# Minibinder mutations against a Burkholderiales GAF domain-containing protein

Target sequence: MADTPELVIQKMESALAGFSGLRYLAALTVGLSRALQTRYAFVSRQDPQKVHFGSTVVMAENGESGKTMVYDLRDAPCRSVLGGQSLTIPCNLSDFYPGQIGLSAYSGIPLRDAKGVVIGVLAVVSDKPFAMADVDTVLAAFASKSALALASA

Starting binder: SRAAREAIKRALWRARRKARRRLERSGGSPRGERRLREVVALLREFLENPAKQDDPEFLRRFDRIVRRYRRAD

Predicted structure:
């Protein structure tokens, strides 16, 4: 039984109090993965070394801290989000992005600095359809603090 | 036009559902597969760039899809 978006946000805001910088991002992504029951939750940005690649700054897998990774943006929804466009596909993700094998749902939002420039992505990915209708609303609640944390890292 | 973007999204998601249903009823025909891929491609294009609500070529493709799936299945 999934909590409402409002309840998820409230519980997570309470749990995240006192974290800053990369520790905030790490706790946030673990919390999102647990609360939304997603396979992955991460903060990423354009890889500084590899054209067409993103790199995760923090990564949670199945509600636990996971290894960071570098991933191809060319057939990934994160490319659109790094370009400034929020994107939510609540089911059948691999129909839209064939390279996302075994994954069923994605929601991602751009993280913007004070000038409005996209500096990263906050995203969740699930191997099942999202049970909650407003996953993007949950992500949006943490966008400002995530962007501040990412900019200070 | 936020309302227009949401209306286009709803129509494309509905069309995708109908295209999937017709494909399943047909046992997976090549034509049904192409039609589903066409709807998915148009929907992906719009999700990635909602400004396409003002693009005449996009709107022609959108109108064709809406007409194809206008009737209930």
């Amino acid at each position: 039984m999934a909590d409402t978006p409002e309840l998820v946000i409230q519980k997570m805001e309470s749990a995240l109090a006192g974290f800053s910088g990369l520790r905030y991002l790490a706790a946030l992504t673990v919390g999102l993965s647990r609360a939304l029951q997603t396979r992955y939750a991460f903060v990423s940005r354009q890889d500084p070394q590899k054209v067409h690649f993103g790199s995760t700054v923090v990564m949670a897998e199945n509600g636990e801290s996971g290894k960071t990774m570098v991933y191809d943006l060319r057939d990934a929804p994160c490319r659109s989000v790094l370009g400034g466009q929020s994107l939510t596909i609540p089911c059948n993700l691999s129909d839209f992005y064939p390279g996302q094998i075994g994954l069923s749902a994605y929601s991602g939002i751009p993280l913007r600095d004070a000038k409005g420039v996209v500096i990263g992505v906050l995203a969740v990915v699930s191997d099942k359809p999202f049970a909650m209708a407003d996953v993007d609303t949950v992500l949006a609640a943490f966008a400002s603090k995530s962007a501040l944390a990412l900019a200070s890292a | 036009s936020r309302a227009a973007r949401e209306a286009i999204k709803r129509a494309l998601w509905r069309a995708r559902r109908k295209a999937r249903r017709r494909l399943e009823r047909s046992g997976g025909s090549p034509r049904g597969e192409r039609r589903l891929r066409e709807v998915v491609a148009l929907l992906r294009e719009f999700l990635e760039n909602p400004a396409k609500q003002d693009d005449p070529e996009f709107l022609r493709r959108f109108d064709r899809i809406v007409r194809r799936y206008r009737r209930a299945d």

All structures and binding effects described here are computed, and none has been measured.

## R44M/L47R

Carrying R44M/L47R, the modelled complex appears far less stable than the starting design, and the candidate cannot be placed reliably. In the starting binder's second helix, R44 forms a salt bridge with target D75, hydrogen-bonds to the F96 backbone and lies against F96 and Y97, while L47 touches target L87 and I89. Methionine cannot replace those polar bonds, and arginine brings charge to a hydrophobic patch, so either mutation could be responsible.

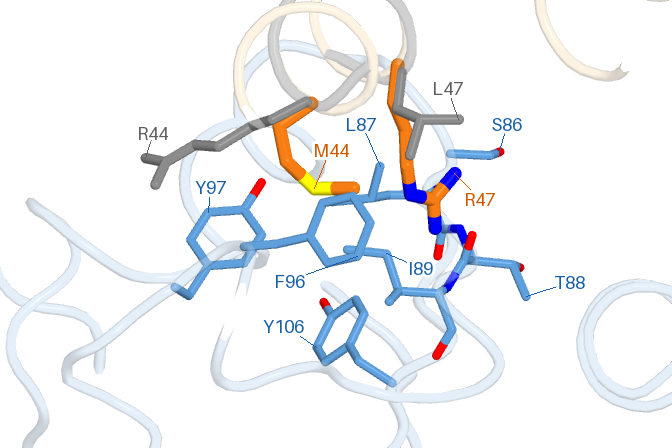
R44M/L47R laid onto the earlier pose near target L87, I89, F96 and Y97, with old side chains gray, new ones orange and target residues blue. The close-ups each come from a single predicted structure, whose polar contacts are dashed; the text follows the consensus of the predictions, so the two can differ.

## E48N

Incorporating E48N is predicted to reduce affinity sharply. Binder E48, also in the second helix, hydrogen-bonds to target Y97 and rests against S80. With asparagine no dependable pose emerges, perhaps because the shorter, neutral side chain cannot maintain that bond.

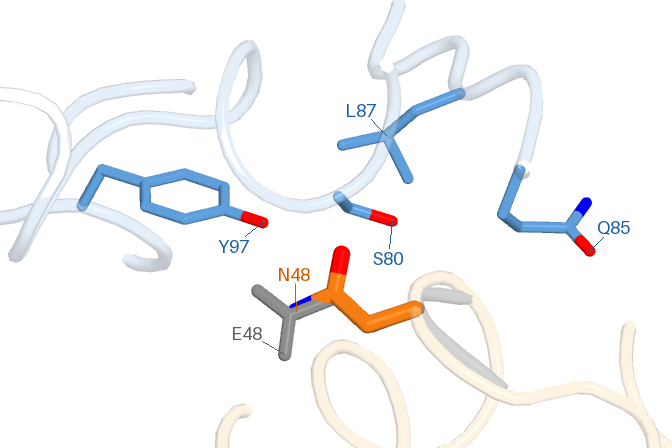
E48N laid onto the earlier pose near target S80 and Y97.

## L47G

It would seem that L47G leaves predicted affinity much lower, with the binding mode unresolved. Glycine removes the side chain that covers target L87 and I89, and may also loosen the binder's helix.

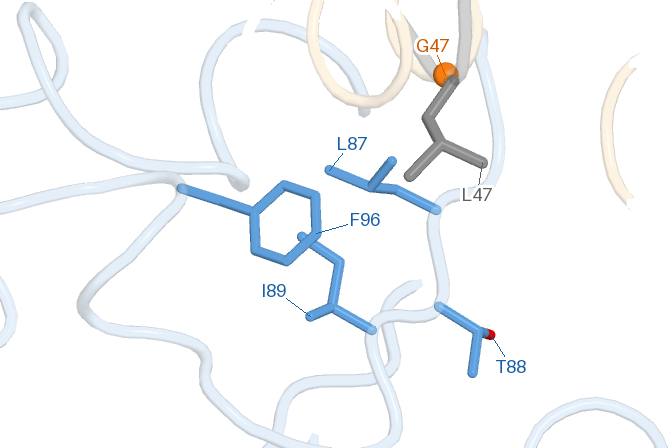
L47G laid onto the earlier pose near target L87, I89 and F96.

## L43Y

With L43Y, the computed complex appears far less stable than the working design, still the starting sequence. Binder L43 meets target F96 from the second helix, whereas the tyrosine candidate has no trustworthy placement. A hydroxyl may be hard to accommodate in this nonpolar contact.

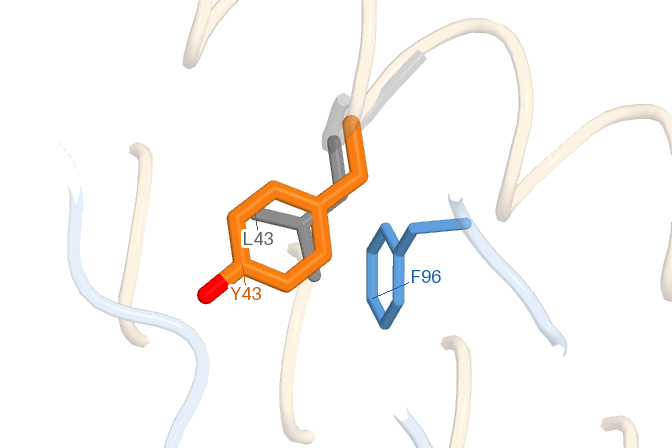
L43Y beside target F96.

## R16I/E48Y

R16I/E48Y is expected to reduce affinity greatly, and its pose is uncertain. In the binder's first helix, R16 hydrogen-bonds to target N92 and forms a salt bridge with D95. Isoleucine can do neither, and tyrosine replaces the carboxylate that bonds to target Y97. The two effects cannot be separated.

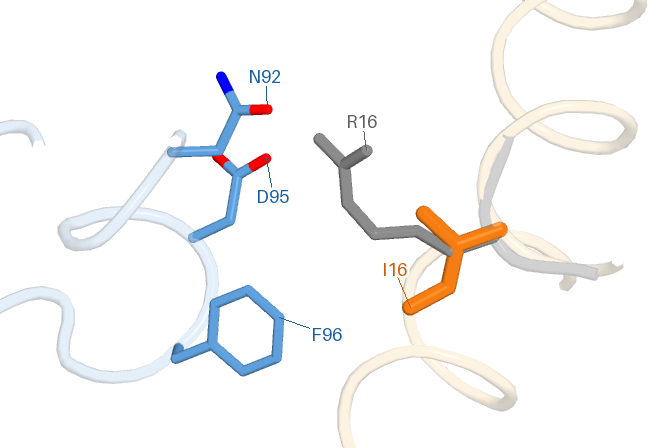
R16I laid onto the earlier pose near target N92, D95 and F96.

## E48R

E48R would seem to leave predicted affinity far lower. The binder adopts a different pose, in which R48 has no lasting contact with the target. Reversing the charge probably disrupts the pairing with target Y97.

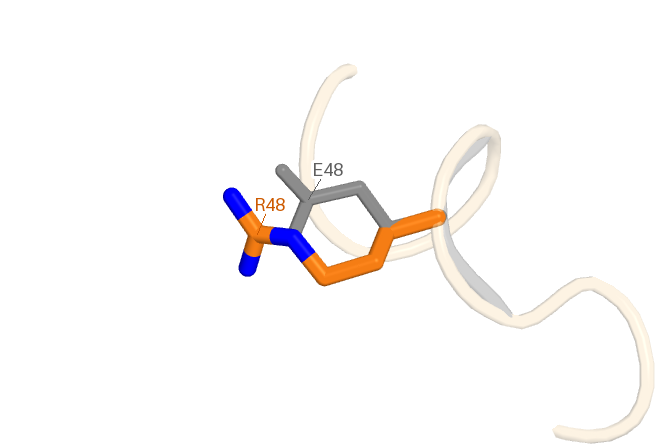
E48R with the old binder laid onto the new pose, where no target residue is close enough to draw.

## W13I/L43F

Carrying W13I/L43F, the modelled complex appears much less stable, with no well-defined arrangement. Binder W13, in the first helix, lies against target P90 and F96, and L43 also touches F96. Either the loss of the broad indole or the added ring at 43 could upset this packing.

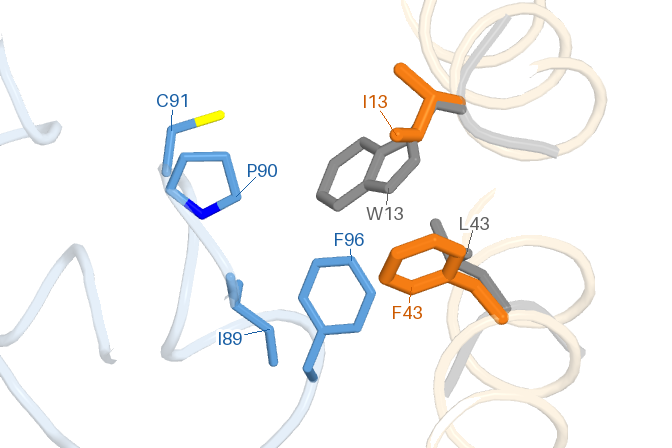
W13I/L43F laid onto the earlier pose near target I89, P90 and F96.

## V40T/L43F

Incorporating V40T/L43F is predicted to leave affinity about the same, and the working design stays. In the binder's second helix, T40 touches target D95 and F96 as the similarly shaped valine does, and F43 retains the F96 contact. Binder W13, R16 and L47 add packing against target C91, D95 and F96 respectively, without evident benefit. A ring can therefore fit at 43, at least alongside T40, which casts suspicion on W13I in the previous candidate.

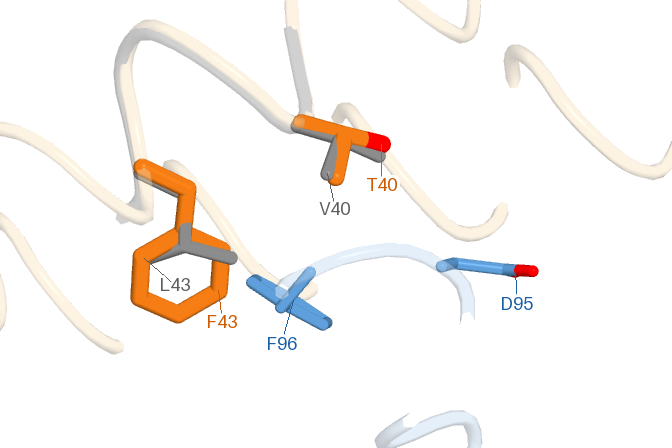
V40T/L43F beside target D95 and F96.

## L43V/R44K

It would seem that L43V/R44K leaves computed affinity lower. Binder V43 still touches target F96, and K44 keeps the backbone hydrogen bond and the packing against F96 and Y97. The salt bridge to target D75 disappears, as does an unfavorable approach to R79. Lysine's shorter reach may explain the decline, though the smaller valine could contribute.

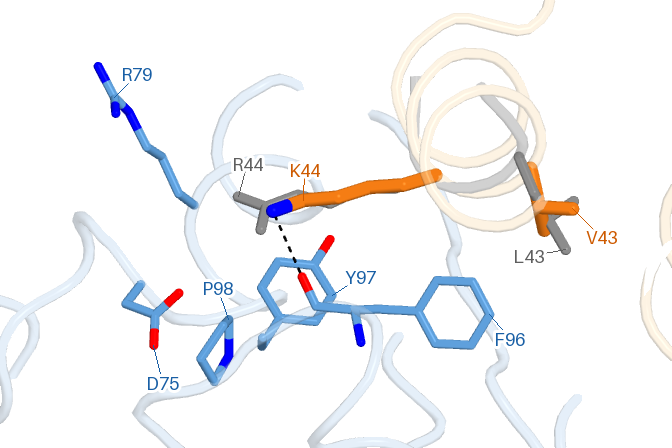
L43V/R44K near target D75, R79, F96 and Y97.

## E48K

With E48K, the predicted complex appears less stable than the working design. As with arginine, the pose changes and binder residue 48 keeps no consistent target contact. Lysine cannot accept a hydrogen bond from target Y97, a likely role for the glutamate.

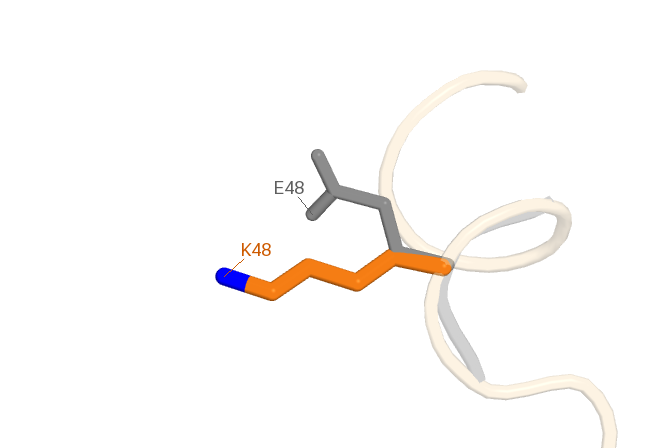
E48K with the old binder laid onto the new pose, where no target residue is near enough to show.

## L36Y

Incorporating L36Y is predicted to boost affinity, and this candidate becomes the working design. Binder L36, in the second helix, makes no sustained target contact, but tyrosine reaches target D95, lying against it and forming a hydrogen bond. Binder W13 also gains target I89. These additions apparently outweigh the loss of binder R16's salt bridge to D95, its packing against N92, and binder V40's contact with D95.

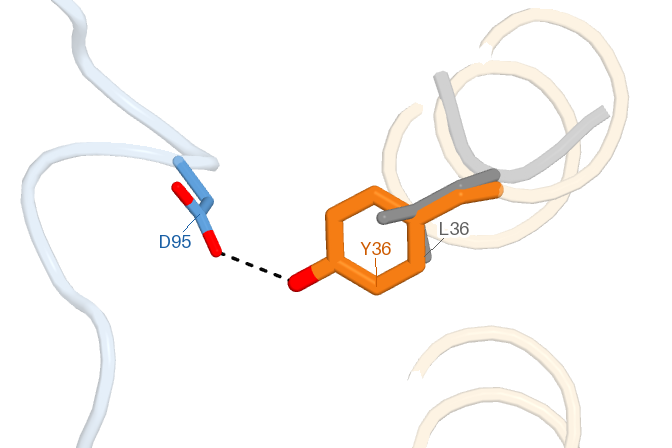
L36Y beside target D95.

## R44V

R44V would seem to leave predicted affinity far below that of the new working design. Valine still touches target F96 but gives up the D75 salt bridge, the bond to the F96 backbone and the Y97 contact. The position probably needs both length and a polar tip.

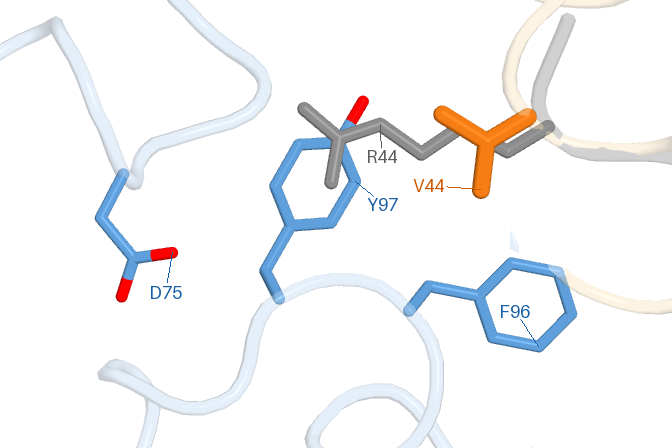
R44V near target D75, F96 and Y97.

## R20G/L43M

Carrying R20G/L43M, the modelled complex appears less stable. Glycine removes the salt bridge from R20, in the binder's first helix, to target D95, while M43 preserves the F96 contact. Binder V40 regains D95, and R44 moves near the like-charged target R79. The lost bridge or a more flexible helix could be the cause, but neither mutation is tested alone.

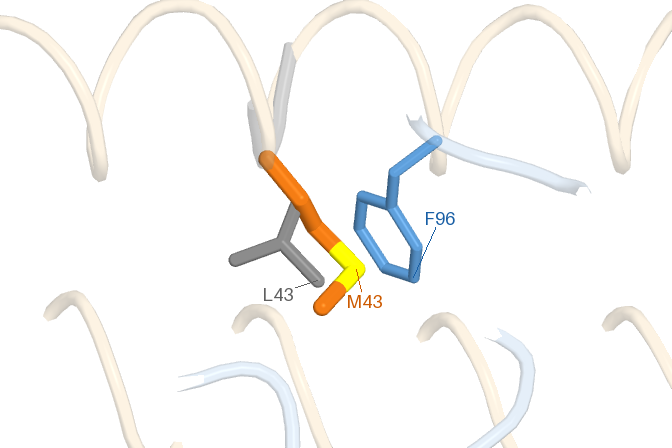
L43M beside target F96.

## R16F/E57D

R16F/E57D is expected to boost affinity, and both mutations join L36Y in the working design. Binder R16 hydrogen-bonds to target N92 and by now touches F96; phenylalanine instead lies against C91, N92 and F96. Binder R20 takes up a hydrogen bond to N92 and relinquishes its D95 salt bridge. Position 57, in the binder's fourth helix, has no persistent target contact before or after. Broader packing at 16 is a plausible explanation, although a contribution from E57D cannot be excluded.

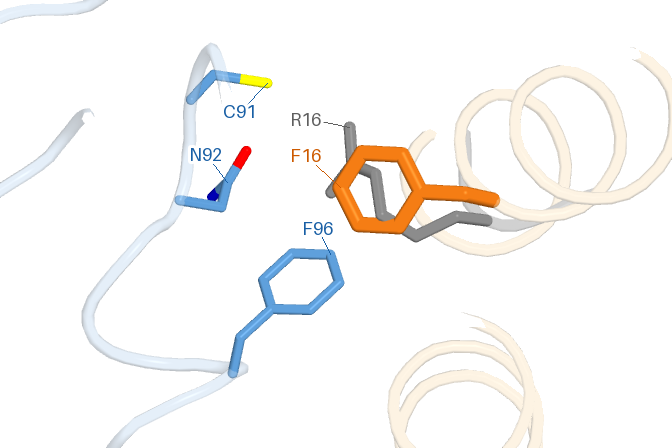
R16F beside target C91, N92 and F96.

## F16Q/Y36R

It would seem that F16Q/Y36R leaves predicted affinity lower. Binder Q16 hydrogen-bonds to target N92 but loses the ring's packing, and R36 trades tyrosine's contacts with target D95 for a salt bridge. Binder R20 also bridges to D95 and touches N92, and V40 returns to D95. Together, these gains apparently fail to compensate for the two aromatic side chains.

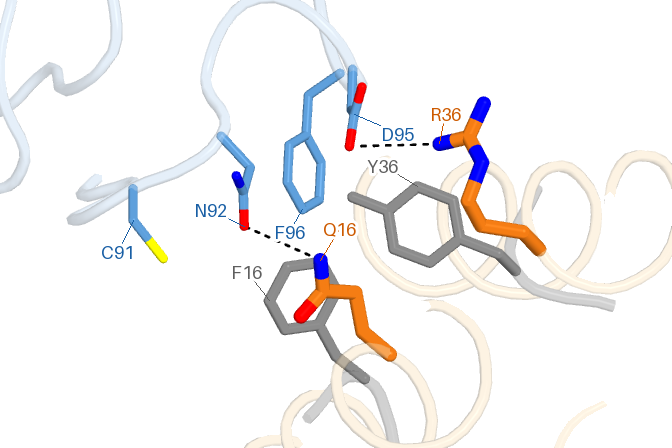
F16Q/Y36R near target C91, N92, D95 and F96.

## Y36F

With Y36F, the computed complex appears less stable than the working design. The ring still rests against target D95, but the hydrogen bond is gone. Since only the hydroxyl differs, that bond likely supplies part of tyrosine's advantage.

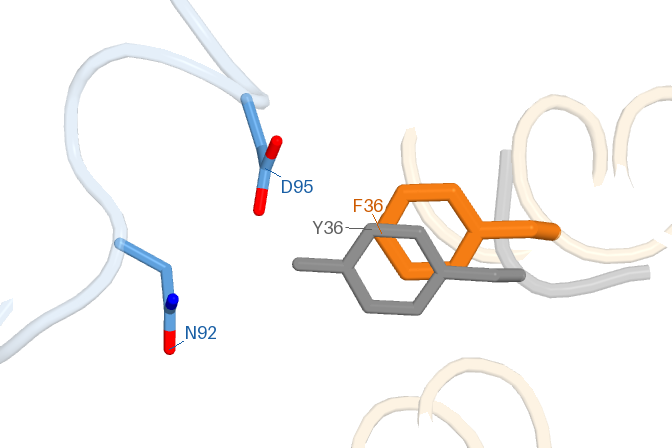
Y36F near target N92 and D95.

## W13I

Incorporating W13I is predicted to reduce affinity severely. Binder W13 spans target I89, P90 and F96, while isoleucine holds none of these contacts. Hydrophobicity alone seems insufficient without the indole's reach, and this could also account for the W13I/L43F result.

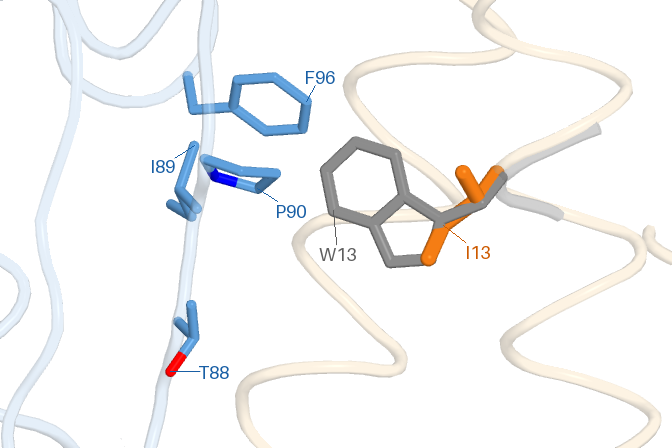
W13I near target I89, P90 and F96.

## E48R

In the current working design, E48R would again seem to leave predicted affinity far lower. Arginine loses the hydrogen bond to target Y97 and bonds to the backbone of target R74 instead, close to the positive charge of R79. Binder R44 also loses Y97. New contacts from binder V40 to target D95, and from the L47 backbone to target S80, apparently cannot offset these losses and the likely repulsion.

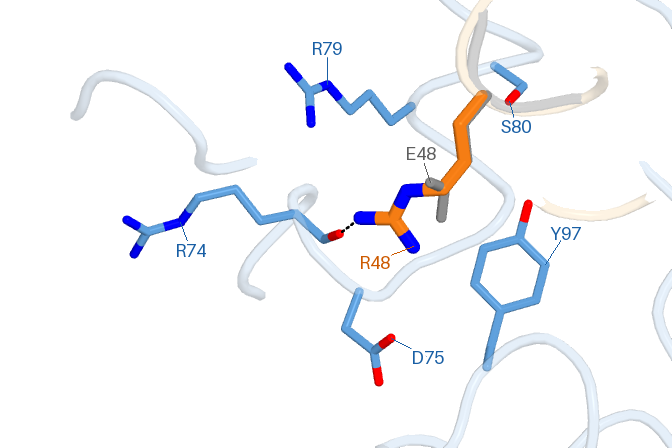
E48R with the old binder laid onto the new pose, near target R74, R79 and Y97.

## F16W

Carrying F16W, the modelled complex appears less stable than the working design. Tryptophan touches the same target residues as phenylalanine, C91, N92 and F96, so the contacts do not explain the decline.

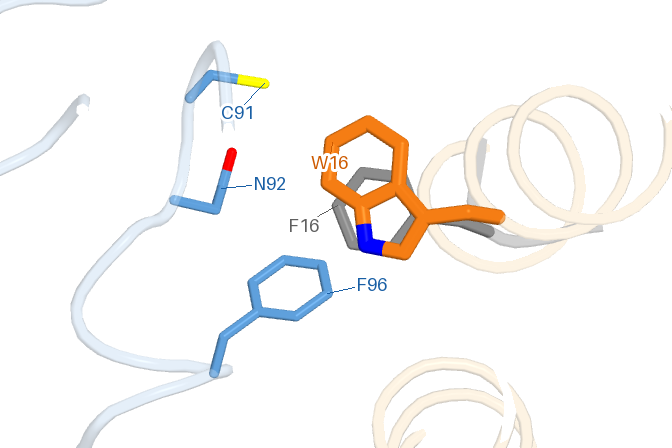
F16W beside target C91, N92 and F96.

## Final design

The best design carries R16F/L36Y/E57D. It is predicted to bind far better than the start, with a confidently modelled interface.

Final binder: SRAAREAIKRALWRAFRKARRRLERSGGSPRGERRYREVVALLREFLENPAKQDDPDFLRRFDRIVRRYRRAD

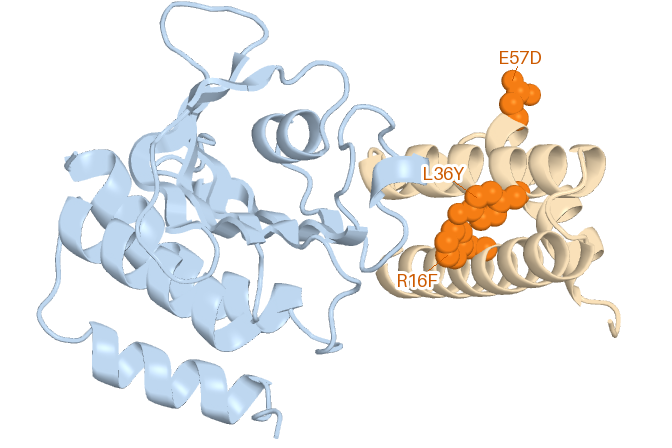
The final complex, with the target pale blue, the binder pale orange and side chains that differ from the start as orange spheres.

## What this target wants from a binder

The predictions favor enclosing target F96 with binder W13, F16, V40, L43 and R44, and covering target I89 with W13 and L47. Position 13 does far better with tryptophan than isoleucine, while 16 prefers phenylalanine to tryptophan. Position 47 is best kept as leucine. Positions 40 and 43 tolerate threonine and phenylalanine together, but tyrosine at 43 fares badly.

Around this core, the predictions favor specific polar partners: tyrosine at binder 36 for target D95, arginine at 44 for D75 and the F96 backbone, and glutamate at 48 for Y97. Binder R20 bonds to target N92 and P50 rests against Q85, though neither is tested alone.

The changes to avoid are shortening binder 13, 44 or 47, removing the hydroxyl at 36, and replacing E48, whether with asparagine or a positive residue. Extra salt bridges to target D95 do not guarantee better predicted binding, and the final design has none there.